# Editing a minibinder against the thioesterase YbgC

The starting design was a 69-residue minibinder whose first strand lay along a strand of its target, the acyl-CoA thioester hydrolase YbgC. All structures and binding effects described here were predicted by computer, and none was measured in a laboratory.

Target sequence: MANKFEFQIRVYIEDTDAGGIVYHANHIRYMERTRTEWLRASGVDHYWHQEDYNFVVHKISLKYSRPILMDDLITVTASVVSCKATSFVLQQNIYRGEIMLASGEVELACISSEMKPRRLPDEIRDLIRKELDQD

Starting design: GSYEFEIIVELKSPNGYIVDVSFDPETGTVTVTYFKYEDDDGTFERKTATATLTFDKNGEKVAVIIIDD

This is the structural model for those sequences.
């Protein structure tokens, strides 16, 4: 059974051009919001209140299939692809119903307050490895 | 699955992160905004990089931006 987190977002006019099409920059913001909610739902949301580490995007691959439109209720997914000592990779897709609008593979690196790579915190690593093992 | 186009952005250096990826459909230009922390003087710079959609060997539209500074 695929272990996939889903989060619904209503598209508002502020995200769209004059024709009601979502600016392509907003896809990564929807994906980021979904990652935040994934961690909140997993019980590790306290990390962004600490100053000793953060997550940043070092690599992203985005496939745009169909426009996201004003007033869409989109489903954005997050599922774990791989885990390394200082980073992990997520697959994140955007749907309208069953229709895929966009997909992305996002590599997140853990960095210290000095902007250096650091090991994933134990609770993050354990969460990611547990989801990988549930294939 | 089919898709209209793909954007691939990779930051090789560990001293920065990708902030924004935008696309101008009139010009086919992808713009990436990223931050870079410079160890030697301690500054934090907002930088941009661009690429234009091209066709890869399979005829698929793609823009690839590799940041290796």
């Amino acid at each position: 059974m695929a272990n996939k987190f889903e989060f619904q977002i209503r598209v508002y006019i502020e995200d769209t051009d004059a024709g009601g099409i979502v600016y392509h920059a907003n896809h990564i913001r929807y994906m980021e919001r979904t990652r935040t909610e994934w961690l909140r739902a997993s019980g590790v949301d306290h990390y962004w209140h600490q100053e000793d580490y953060n997550f940043v995007v070092h690599k992203i691959s985005l496939k745009y299939s169909r426009p996201i439109l004003m007033d869409d209720l989109i489903t954005v997914t997050a599922s774990v692809v791989s885990c390394k000592a200082t980073s992990f990779v997520l697959q994140q897709n955007i749907y309208r119903g069953e229709i895929m609008l966009a997909s992305g593979e996002v590599e997140l690196a853990c960095i210290s307050s000095e902007m250096k790579p650091r090991r994933l915190p134990d609770e993050i690593r354990d969460l990611i490895r547990k989801e990988l093992d549930q294939d | 699955g089919s898709y209209e186009f793909e954007i691939i952005v990779e930051l090789k250096s560990p001293n920065g992160y990708i902030v924004d990826v935008s696309f101008d459909p009139e010009t086919g230009t992808v713009t990436v905004t990223y931050f870079k922390y410079e160890d030697d003087d301690g500054t934090f710079e907002r930088k941009t990089a661009t690429a234009t959609l091209t066709f890869d060997k399979n005829g698929e539209k793609v823009a690839v931006i590799i940041i290796d500074d």

Backbone hydrogen bonds joined binder E4, F5, V9, I7 and L11 to the target strand between H58 and Y64. The binder's second strand met target V56, V57 and H58, then passed the target helix bearing H24, I28 and R29. Binder Y17, Y37 and F44 gathered around M115 in a target loop.

Each trial changed the parent sequence, meaning the best design up to that point. An edit was carried forward only if it improved the prediction.

1. The edit E4→D shortened an acidic residue in the binder's first strand, where the backbone was hydrogen-bonded to target Y64. With this edit, the complex was predicted to be about as stable as before. D4 kept the backbone bond and formed a salt bridge with target K63, but binder Y3 and E6 no longer rested against that lysine. The gain and the losses may have cancelled.

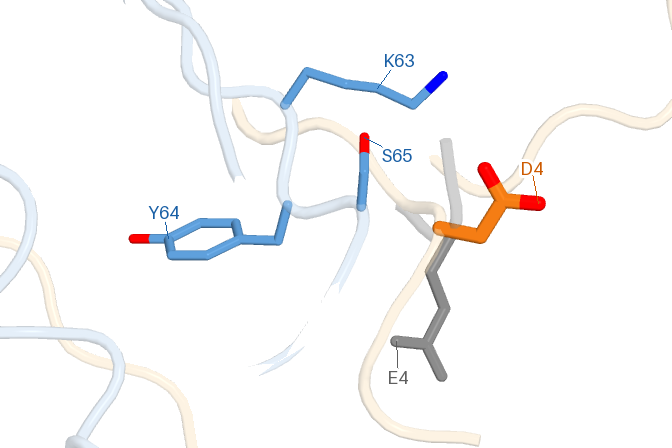
Binder edit E4→D beside target K63, Y64 and S65, with the old side chain in gray, the new one in orange and target residues in blue. The close-ups each come from a single predicted structure, whose polar contacts are dashed; the description keeps to bonds found in a majority of the models.

2. In the second strand, I18→L replaced an isoleucine that shared a backbone hydrogen bond with target V57 and lay against both V57 and H58. Compared with the parent sequence, predicted binding was weaker. Leucine held on to V57 but lost H58. Isoleucine branches close to the backbone, a shape that favors strands and probably fitted this site better.

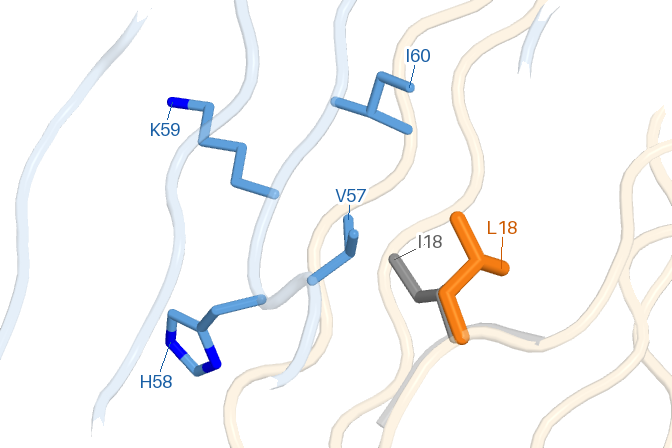
Binder edit I18→L with target V57, H58, K59 and I60.

3. The third-strand edit Y37→K exchanged a ring resting on target M115 for a flexible, positively charged chain. When it was introduced, the modelled complex was about as tight as before. The lysine gave up M115 and hydrogen-bonded to the backbone of target E114, while approaching the like charge of target K116. The new bond may have offset both the lost packing and the repulsion.

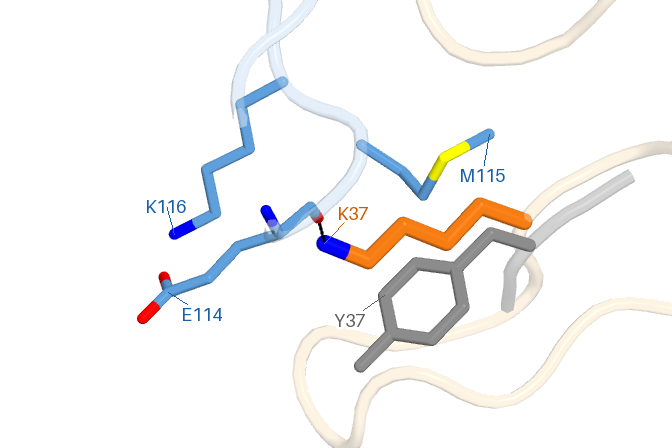
Binder edit Y37→K with target E114, M115 and K116.

4. The edit F5→D put a small acid in the first strand, where phenylalanine had contacted target H24 and Y64. With it in place, the binder was predicted to fall far short of the parent sequence. The backbone bond to Y64 survived, but the packing against both target rings vanished. Losing that aromatic contact probably cost much more than a new salt bridge between binder E10 and target K59 could repay.

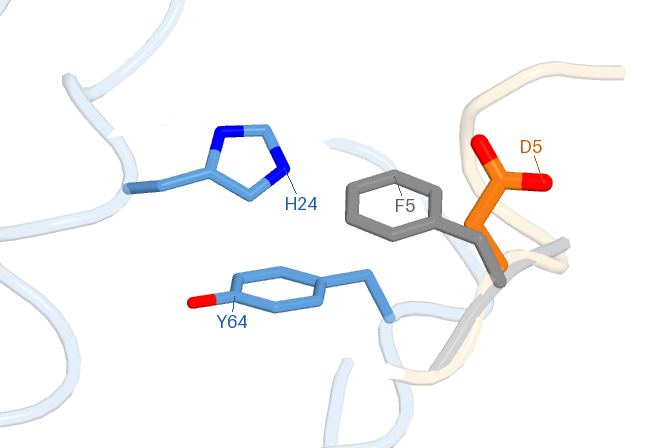
Binder edit F5→D with target H24 and Y64.

5. The edit F23→T removed a second-strand ring that also lay against target H24. Predicted binding afterward was on par with that of the parent sequence. Threonine still touched H24 and added a hydrogen bond to it. Histidine accepts both packing and polar partners, which may explain why the smaller residue sufficed.

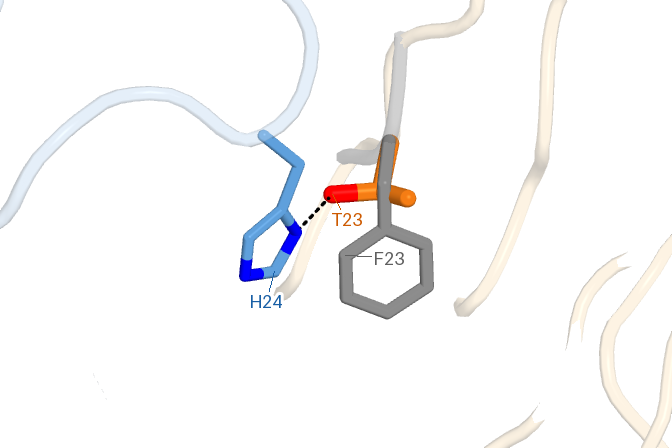
Binder edit F23→T with target H24.

6. Next door, S22→L enlarged a serine that only grazed target A25. Once the binder acquired leucine, the complex was predicted to be less stable. The larger side chain still scarcely reached A25. Binder E4 lost its backbone bond to target Y64, but that had also happened without penalty in trial 5, so the contacts did not explain the decline.

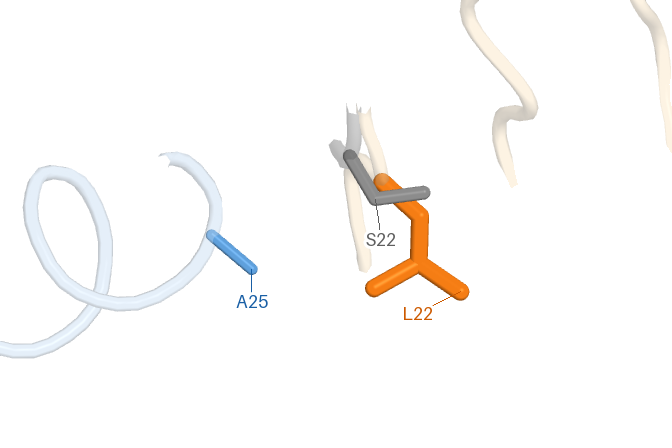
Binder edit S22→L with target A25.

7. The edit K57→E reversed a charge in a binder loop that had no lasting contact with the target. Set against the parent sequence, predicted binding was roughly equivalent. Glutamate found no partner either, and the position was probably too remote for its charge to matter.

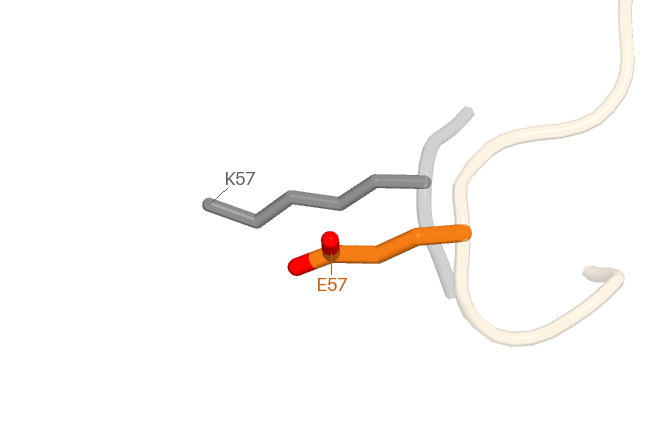
Binder edit K57→E, with no target residue near enough to be drawn.

8. In the first strand, E6→T replaced a glutamate that hydrogen-bonded to target S61 and lay along K63. When threonine was introduced, the predicted strength of the complex hardly changed. The shorter side chain only brushed target S61, L62 and K63, while binder Y3 gained contacts with target H24 and Y64. Either the glutamate contributed little or those gains compensated.

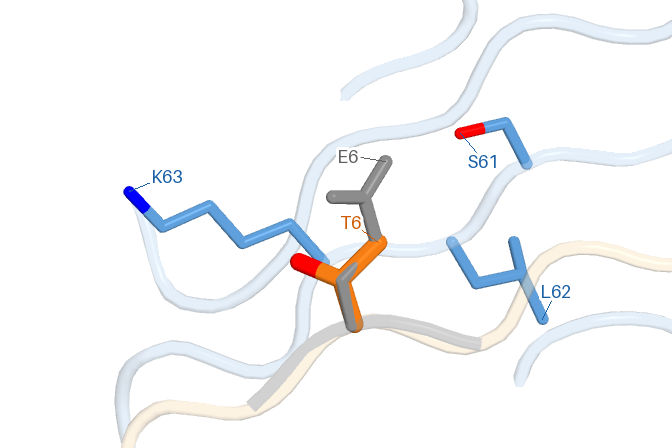
Binder edit E6→T with target S61, L62 and K63.

9. The edit I8→V trimmed a first-strand residue in marginal contact with target I60 and S61. With valine in place, the binder roughly matched the parent sequence in predicted binding. The contacts stayed the same, suggesting that the extra methyl group had done little at the interface.

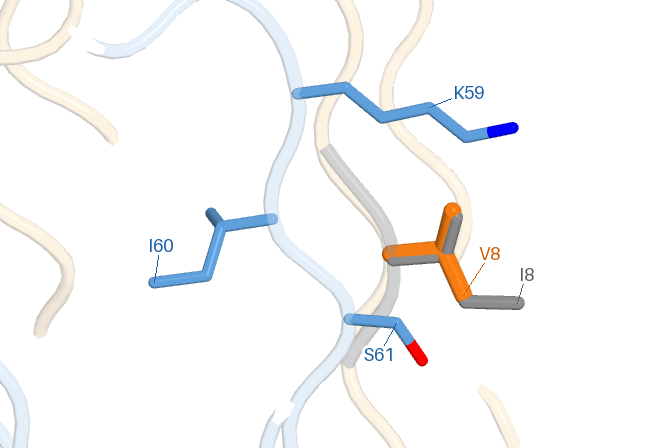
Binder edit I8→V with target K59, I60 and S61.

10. The edit V9→I enlarged a first-strand valine that met target I60 through both its side chain and a backbone hydrogen bond. Computed binding remained about level with that of the parent sequence. Isoleucine kept the bond but lost the packing on I60, while binder I7 gained contact with target L62. A little extra bulk was apparently accommodated without benefit.

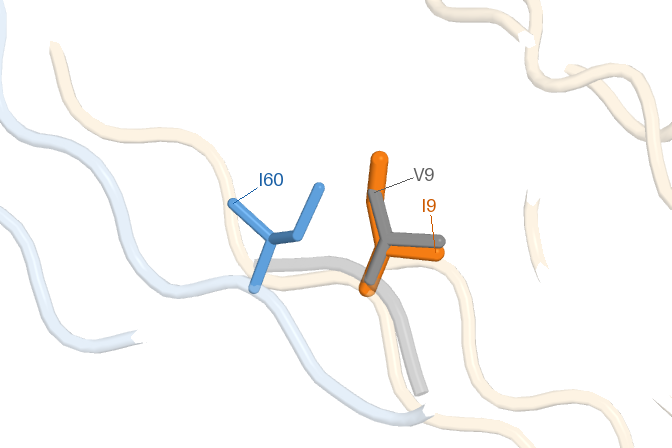
Binder edit V9→I with target I60.

11. The edit F5→S returned to the phenylalanine that lay against target H24 and Y64, this time with a small, uncharged replacement. With serine there, the complex was predicted to be far less stable. Again the position retained only its backbone bond, and new contacts from binder Y3 to the same target rings did not rescue it. Since serine and aspartate both fared so poorly, the missing ring was a likelier cause than charge alone.

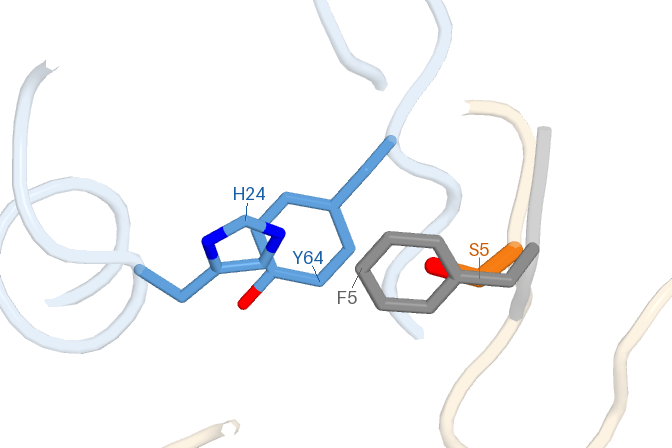
Binder edit F5→S with target H24 and Y64.

12. The edit V9→Y placed a large aromatic residue where valine had sat against target I60. Relative to the parent sequence, predicted binding was much weaker. Tyrosine preserved both the packing and the backbone bond, so the local contacts gave no clear explanation. Given that isoleucine was tolerated, the site may have suited compact, branched side chains and lacked room for a ring.

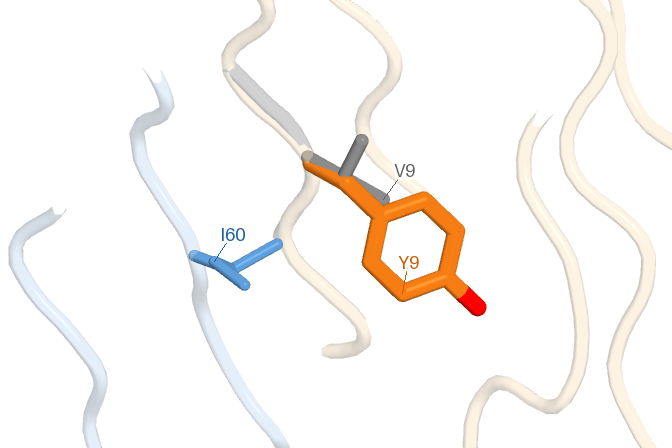
Binder edit V9→Y with target I60.

13. The edit I7→V shortened a first-strand residue that touched target Y64 and shared a backbone hydrogen bond with target L62. When it was introduced, the complex was predicted to be tighter, and this design became the parent sequence. Valine kept the bond but no longer reached Y64. Elsewhere, binder E10 formed a salt bridge with target K59, binder I18 met that same lysine, and binder V21 met target L62. The smaller residue may have let both binder strands settle more closely.

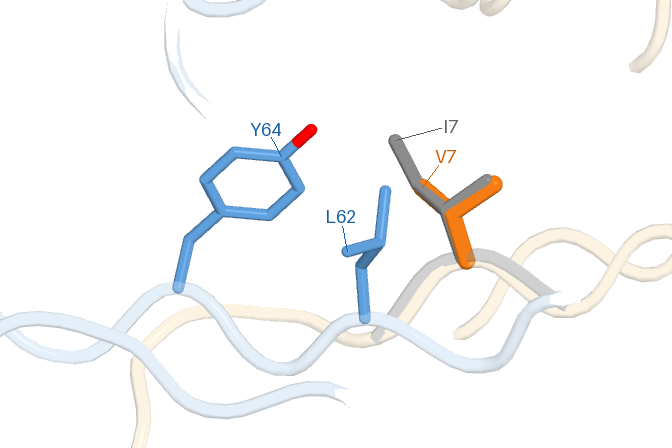
Binder edit I7→V with target L62 and Y64.

14. In the second strand, V19→I added a methyl group to a residue that just brushed target I28. With it in place, the binder was predicted to perform about as well as the parent sequence. Isoleucine made no firmer contact with I28, so the added bulk apparently found nothing useful to fill.

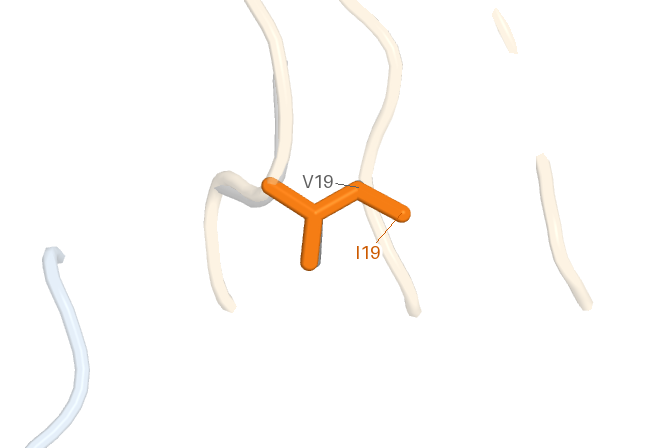
Binder edit V19→I, with no target residue near enough to be drawn.

15. The edit Y17→A removed a second-strand ring that contacted target V56 and M115. Predicted binding afterward was better than that of the parent sequence, and the edit was carried forward with I7→V. Alanine still touched V56 but lost M115, and the backbone of binder P14 gained a hydrogen bond to target H58. Removing the ring may have allowed the neighboring binder loop to approach the target strand.

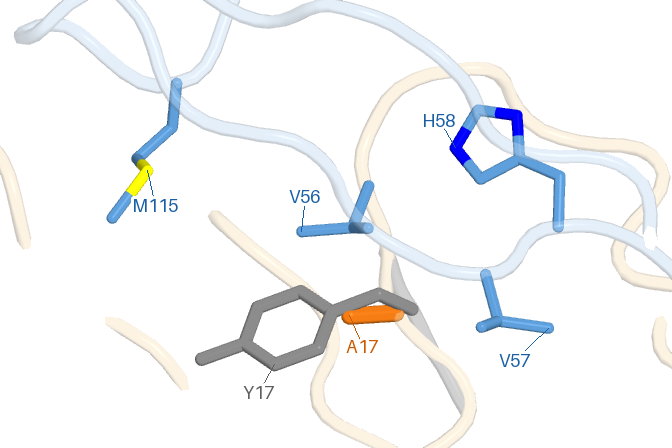
Binder edit Y17→A with target V56, V57, H58 and M115.

16. The edit E4→D was repeated in the new parent sequence, where E4 still made its backbone bond to target Y64. With aspartate, the complex was again expected to be about as stable as before. The salt bridge to target K63 reappeared, and binder E6 again lost its contact with that lysine. As in trial 1, one interaction seemed to have been traded for another.

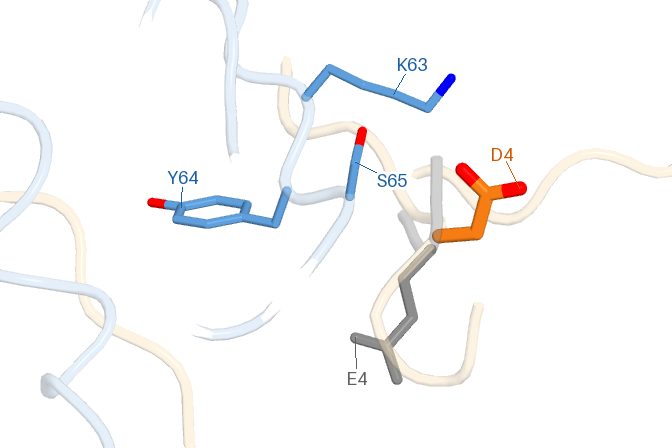
Binder edit E4→D with target K63, Y64 and S65.

17. In the fourth strand, F44→L replaced a ring that had touched target M115 in the starting design but by now had no persistent target contact. Predicted binding was about equivalent to that of the parent sequence. Leucine only skimmed M115, consistent with a minor role for this position.

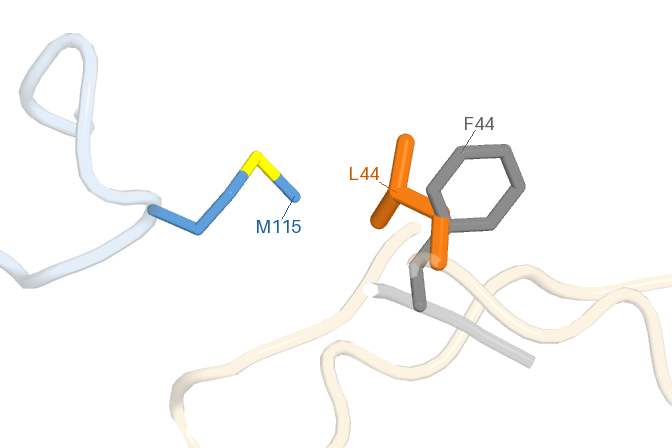
Binder edit F44→L with target M115.

18. The edit S22→D put an acid in place of the serine that lightly touched target A25. When it was introduced, the modelled complex was neither appreciably tighter nor weaker. Aspartate lay against A25 and hydrogen-bonded to its backbone, a gain perhaps offset by the cost of stripping water from a charge. Together with trial 6, this suggested that small polar residues suited the position better than leucine.

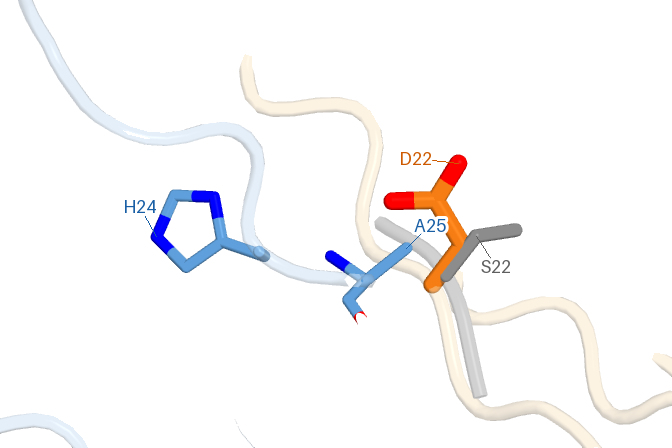
Binder edit S22→D with target H24 and A25.

19. The edit T52→K added a positive charge at a fourth-strand position with no sustained target contact. With lysine in place, the binder was predicted to roughly match the parent sequence. The new side chain did not engage the target either, which probably explained the lack of effect.

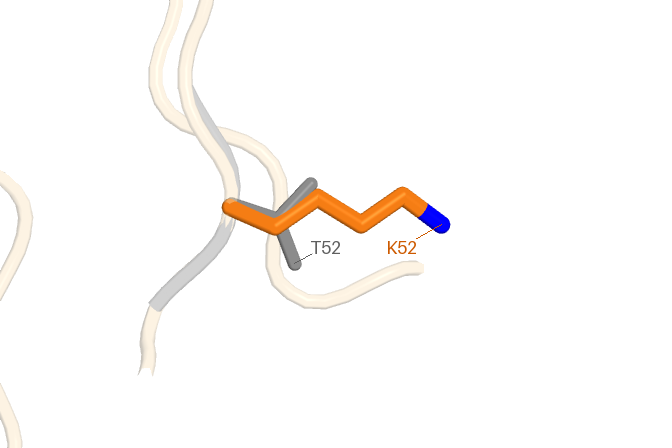
Binder edit T52→K, with no target residue near enough to be drawn.

The best design overall carried I7→V and Y17→A. It was predicted to bind better than the starting design, and its interface was modelled with confidence.

Final design: GSYEFEVIVELKSPNGAIVDVSFDPETGTVTVTYFKYEDDDGTFERKTATATLTFDKNGEKVAVIIIDD

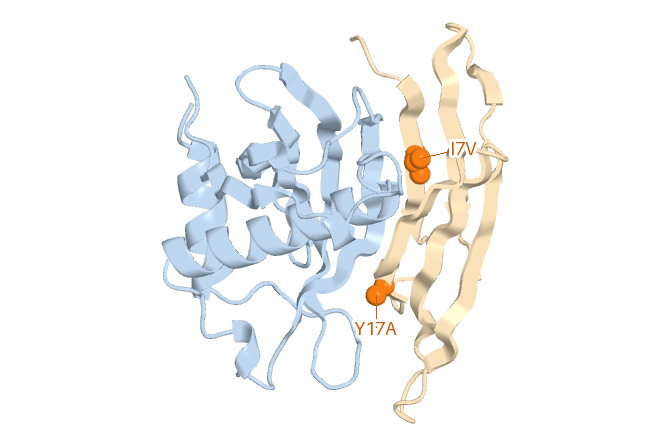
The whole final complex, with the target in pale blue, the binder in pale orange and the side chains that differ from the start as orange spheres.

The predictions favored a binder that paired its first strand with target H58 through Y64 and supported that pairing with well-fitted side chains. Binder position 5 called for a ring such as phenylalanine against target H24 and Y64. Position 9 suited valine or isoleucine opposite target I60, and position 18 preferred isoleucine against target V57 and H58. Smaller residues were favored at binder positions 7 and 17, where valine and alanine each gave up a contact while others formed elsewhere.

The changes to avoid, by these predictions, were a small polar residue at binder position 5, tyrosine at 9, and leucine at 18 or 22. Binder positions 4, 6, 8, 19, 23, 37, 44, 52 and 57 tolerated the replacements tried. New salt bridges or hydrogen bonds from an edited side chain brought no clear predicted gain, so the fit along the paired strands appeared to matter more than additional polar contacts.